# Mutating a nanobody against a DUF1064 domain

An arginine on a helix of the target stands out in the starting model, held by nanobody glutamates and a framework tyrosine. It belongs to a DUF1064 domain-containing protein from Phenylobacterium, possibly one domain of a longer chain.

Target sequence: MTRKFRNVPTEVDGVTFASRKEARRFGELRLLERAGEISELQIQPAFPLTVNGKLVCKYLADFAYQRGGVRVVEDVKSEITRKHPVYRIKNKLFRAVMGFEITEV

Starting nanobody (VHH): QVQLVESGGGLVQAGGSLRLSCVVSGSISSYISIGWYRQAPGKQRELVAAITFGGSILYVDSVKGRFTISKDNAKKTVYLQMNSLKPEDTADYFCNLELLRGYGEEVWGQGTQVTVSS

Numbering runs sequentially along each chain, with no antibody scheme. All structures here are computed, and the verdicts come from predicted interface scores rather than measured affinities.

That arginine is the target's R34, and it meets the nanobody's Y37, E98 and E106. Nearby, CDR2 lies against the target's G27, E28, L31 and L32. Each mutant is built on the baseline, the best design so far, and compared with it.

## L100Y

In CDR3, L100 rests on the target's loop residue V12. Tyrosine takes its place.

Predicted affinity rises, and this mutant becomes the baseline. Y100 keeps V12 and also reaches the target's F26, so the ring may help by covering more hydrophobic surface.

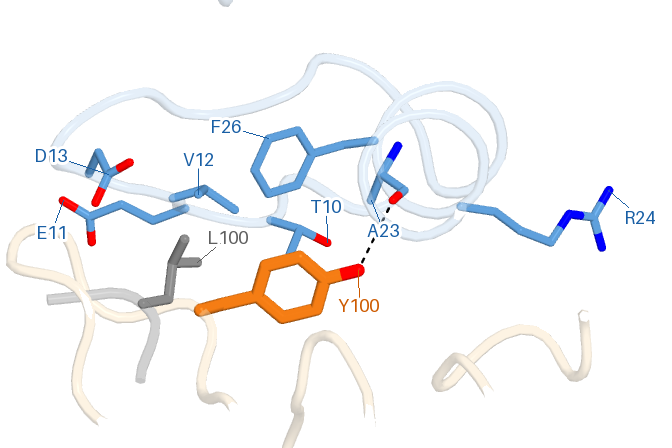
L100Y near the target's V12 and F26, with the old side chain gray, the new one orange and target residues blue. Each close-up shows one of several predicted models, with close polar atoms joined by dashes; the discussion ignores those that don't recur across predictions.

## E105K

This mutation reverses the charge of E105, a CDR3 residue with no lasting target contact.

It is predicted to be neutral and is not kept. Lysine finds no partner either, which probably explains why the charge matters so little.

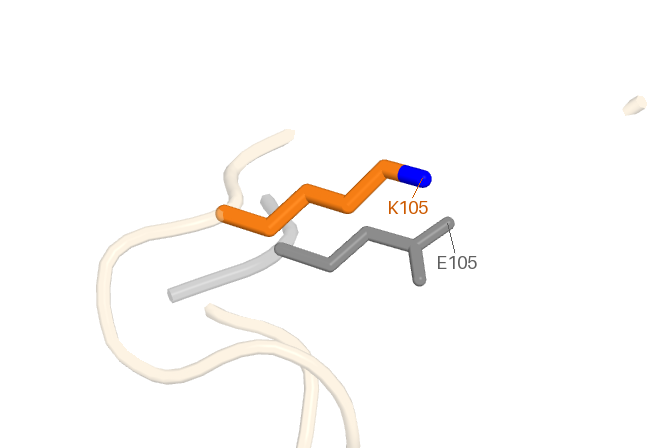
E105K, with no target residue close enough to draw.

## G54W

G54 in CDR2 only grazes the target's R24. The mutant puts a tryptophan there.

It outperforms the baseline in silico and replaces it. W54 lies against the target's R20, A23 and R24. Arginine has a long aliphatic stem, and the indole likely gains from contact that glycine cannot offer.

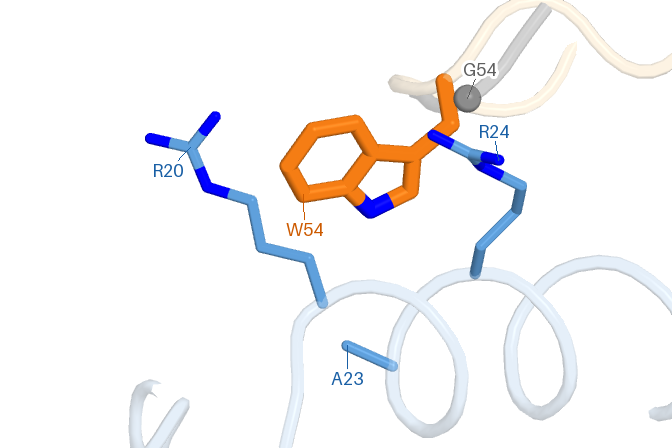
G54W beside the target's R20, A23 and R24.

## S29T

S29 in CDR1 has no steady hold on the target. Threonine adds a methyl group.

Computed binding stays level, so serine remains. T29 makes no steady contact either.

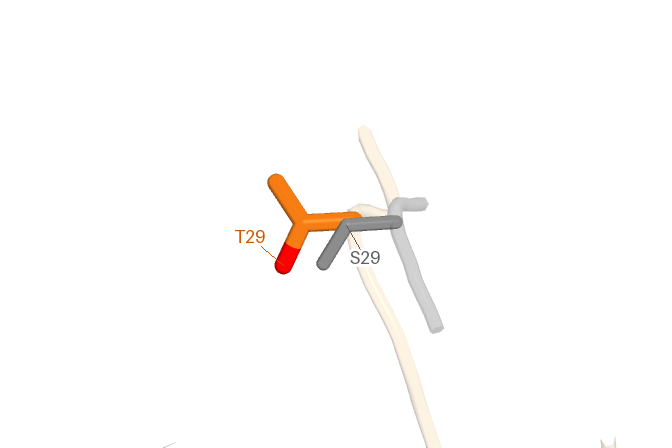
S29T, with no target residue within drawing range.

## W54E

Now the CDR2 tryptophan, which covers the target's R20, A23 and R24, becomes glutamate.

The two are about equal by the score, and W54 stays. E54 gives up R20 and A23 but packs against R24 and forms a salt bridge with it. Charge pairing appears to make up for the lost surface.

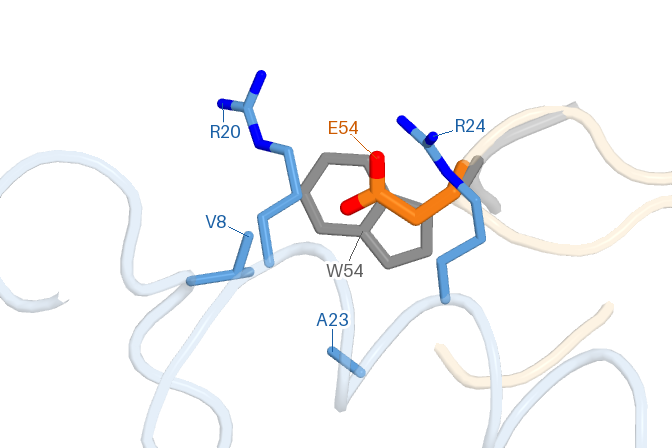
W54E among the target's V8, R20, A23 and R24.

## E98W

E98 in CDR3 leans on the target's R30 and R34 and forms salt bridges with both. Here it becomes tryptophan.

Predicted affinity falls steeply, and the mutant is dropped. W98 touches the target's R30, L31 and R34, but the salt bridges are gone. The pose shifts, and the nanobody's T52 leaves the target's G27 and L31. Bulk seems a poor substitute for negative charge here.

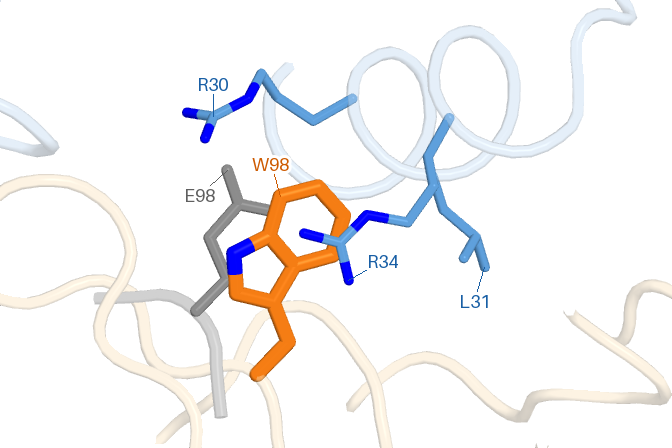
E98W with the target's R30, L31 and R34.

## S33W

The nanobody's S33, in CDR1, sits against the target's L31. Tryptophan is tried in its place.

This is predicted to be strongly deleterious, so the baseline stands. The mutant has no reliable docking arrangement, and thus no new contacts to read. There may simply be too little room for an indole.

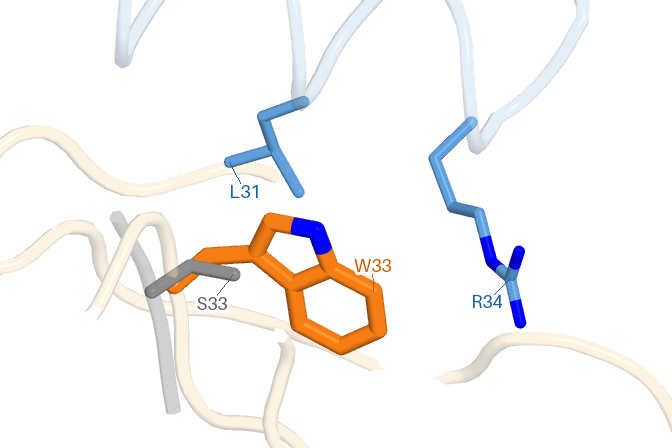
S33W next to the target's L31 and R34.

## E98R

The CDR3 glutamate that pairs with the target's R30 and R34 now becomes arginine.

The mutant is far inferior by the score and is discarded. The prediction fails to place it convincingly. Like tryptophan, arginine removes the acid, and it probably repels the target's arginines as well.

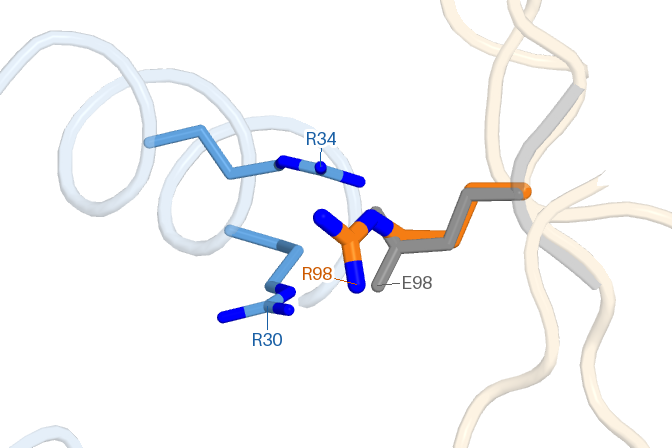
E98R laid onto the earlier design's pose, beside the target's R30 and R34.

## G102Q and Y103R

These mutations are neighbors in CDR3. G102 has no stable target contact, while Y103 packs against the target's D13 and F26.

Computed binding goes up, and both enter the baseline. Q102 merely brushes the target's D13. R103 lies along the target's D13, F26, R30 and I43 and forms salt bridges with D13 and E33. It also hydrogen bonds to the backbone of L41 and, through its own backbone, to D13. The contacts point toward the arginine, but this mutant alone cannot divide the credit.

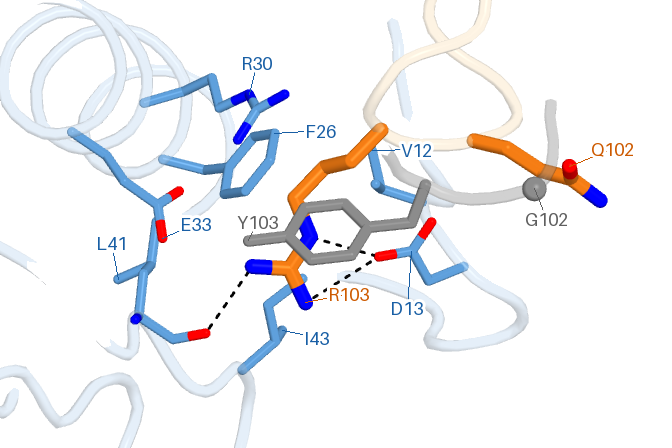
Y103R and G102Q near the target's D13, F26, R30, E33, L41 and I43.

## S29T and I34M

In the current baseline, the nanobody's S29 touches the target's N7, while its I34, also in CDR1, has no consistent contact. They become threonine and methionine.

Predicted affinity holds steady, and neither is kept. T29 touches the target's R3 and hydrogen bonds with R6 and N7, and M34 meets the target's F5. Meanwhile the nanobody's I32 and S33 lose the target's R30 and L31. Gains near the N-terminus may be offset by losses on the helix.

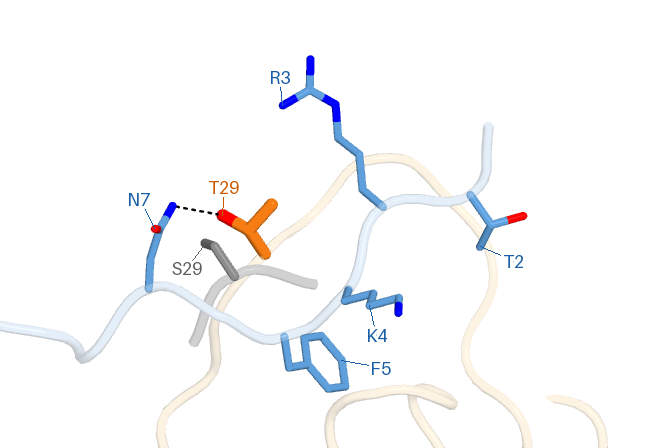
S29T beside the target's R3, F5 and N7.

## S29T in the current baseline

Threonine alone now replaces S29, which lies against the target's N7.

The mutation is predicted to be neutral and is left behind. T29 has no steady contact, suggesting that touching N7 is worth little.

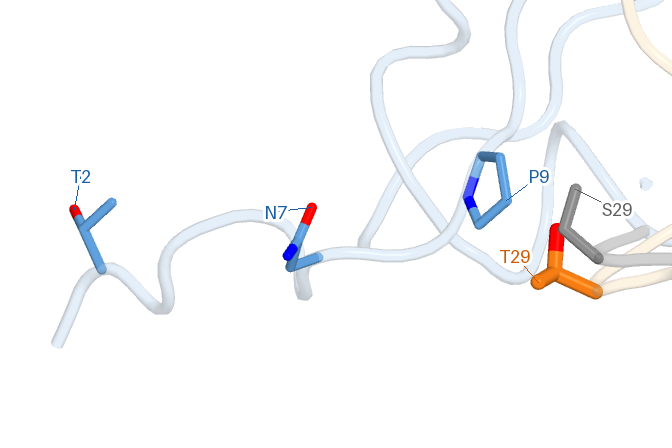
S29T with the target's T2, N7 and P9.

## Y100M

By now Y100 in CDR3 spreads across the target's P9, T10, E11, V12 and F17. It is swapped for methionine.

The mutant is superior by the score and becomes the baseline. M100 touches only V12, but the nanobody's I32 gains V12 too, and W54 trades the target's V8 and R20 for F26 and G27. A flexible side chain may let the neighbors settle better, though the contacts do not clearly explain the gain. Tyrosine's earlier edge over leucine came in a different background, so size alone is no guide.

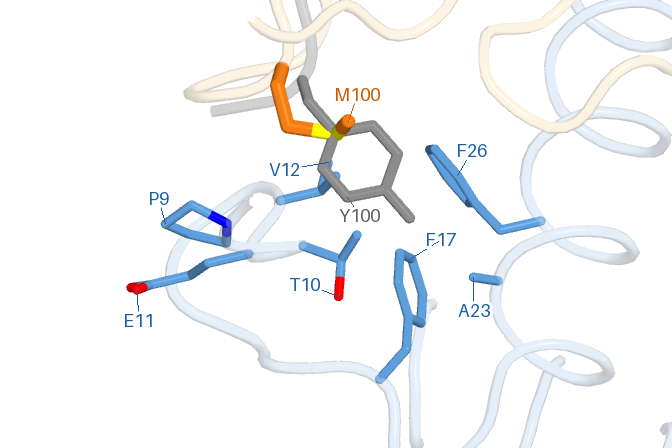
Y100M near the target's P9, E11, V12, F17 and F26.

## I32L and A50I

The nanobody's I32, in CDR1, contacts the target's V12, F26 and R30, and A50 in CDR2 contacts the target's L31. They become leucine and isoleucine, respectively.

Computed binding goes down sharply, and the pair is rejected. The new leucine retains only F26, while I50 touches L31 and R34. Lost packing at position 32 or crowding at position 50 could be responsible, and neither mutation is tested alone.

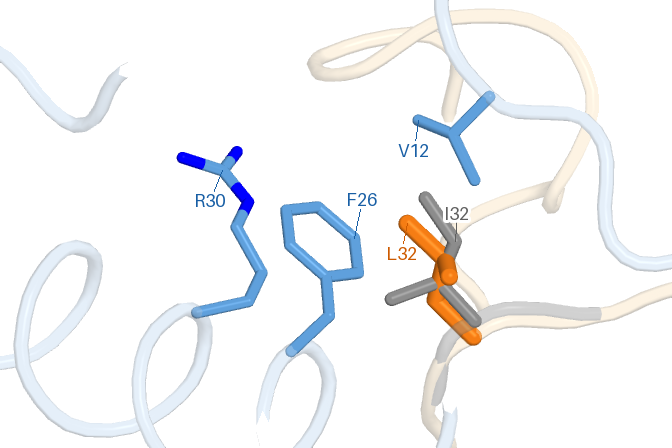
I32L against the target's V12, F26 and R30.

## F53Y and R103S

F53 in CDR2 touches the target's V8. R103 in CDR3 links to the target's D13 and L41 and lies along F26, R30 and I43. They become tyrosine and serine.

This mutant underperforms in silico and is set aside. Y53 has no steady contact, S103 hardly reaches D13, and the nanobody's R101 loses its backbone hydrogen bond to D13. Shortening the arginine is a plausible cause, but F53Y may contribute.

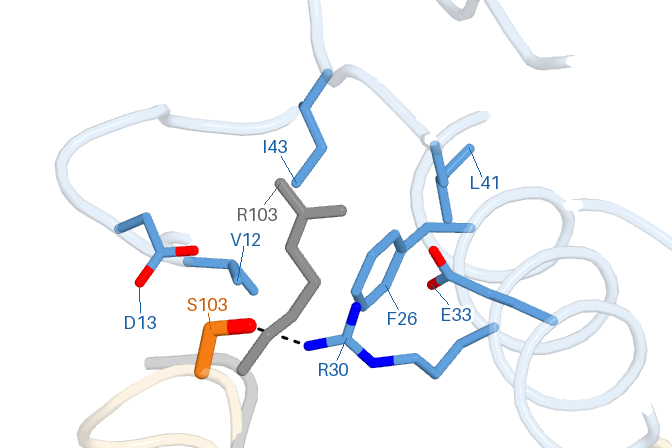
R103S with the target's D13, F26, R30, L41 and I43.

## R103Y

R103, with its salt bridge to the target's D13 and its reach to L41 and I43, reverts to tyrosine while Q102 stays.

Predicted affinity falls, so arginine remains. Y103 keeps its backbone bond to D13, packs against the target's F26 and R30, and hydrogen bonds to R30 and E33. However, the salt bridge and the L41 and I43 contacts disappear, as does the bond from R101 to D13. This single mutation supports arginine in its own right, probably for its length and charge.

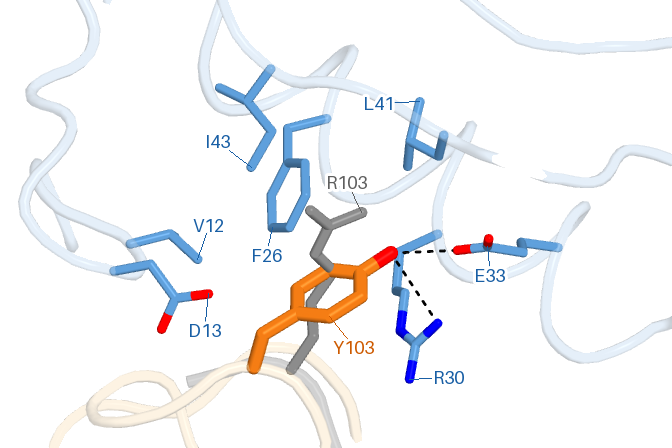
R103Y among the target's D13, F26, R30, E33, L41 and I43.

## L58F

L58 in CDR2 rests on the target's L31 and L32. Phenylalanine offers a larger hydrophobic face.

Computed binding is essentially unchanged, and leucine stays. F58 holds both contacts and adds the target's A35, apparently to no advantage.

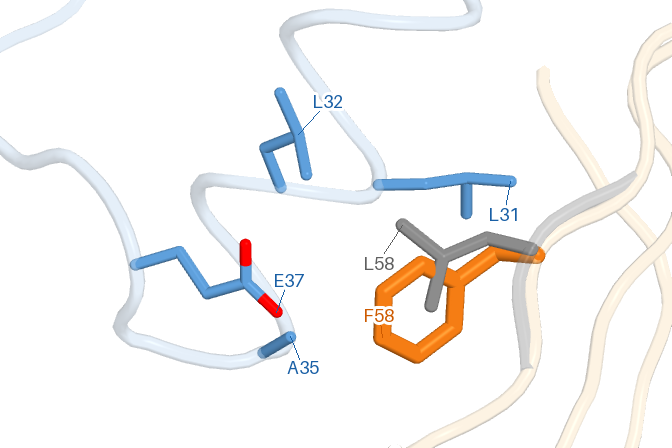
L58F beside the target's L31, L32, A35 and E37.

## What this target wants

The best design is the baseline established by Y100M. It carries G54W, L100M, G102Q and Y103R relative to the start, is far superior to it by the score, and has a confidently predicted interface.

Final nanobody: QVQLVESGGGLVQAGGSLRLSCVVSGSISSYISIGWYRQAPGKQRELVAAITFWGSILYVDSVKGRFTISKDNAKKTVYLQMNSLKPEDTADYFCNLELMRQRGEEVWGQGTQVTVSS

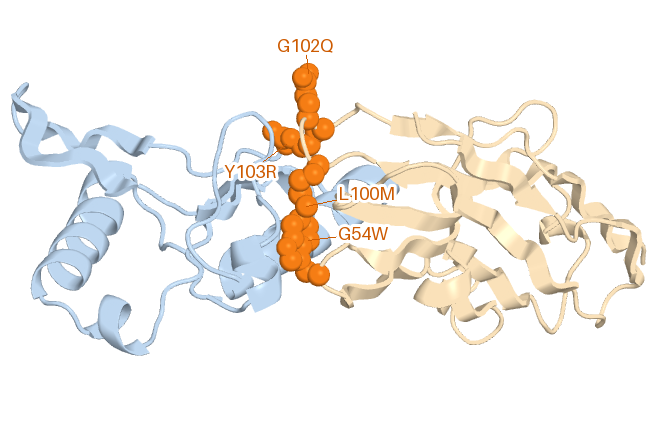
The final complex, with the target pale blue, the nanobody pale orange and side chains that differ from the start as orange spheres.

The predictions favor an acid at nanobody position 98, facing the target's R30 and R34, with Y37 and E106 also engaging R34. At 103 they favor arginine, which pairs with the target's D13 and reaches the L41 backbone. Position 100 does best with methionine against the target's V12. Position 54 accepts either tryptophan for packing or glutamate to pair with the target's R24, and leucine suffices at 58 against the target's L31 and L32.

The predictions disfavor tryptophan or arginine at 98, tryptophan at 33, tyrosine in place of R103, and the pairs I32L with A50I and F53Y with R103S. The mutations tried at 29 and 105 make little computed difference, and the value of Q102 by itself is unknown.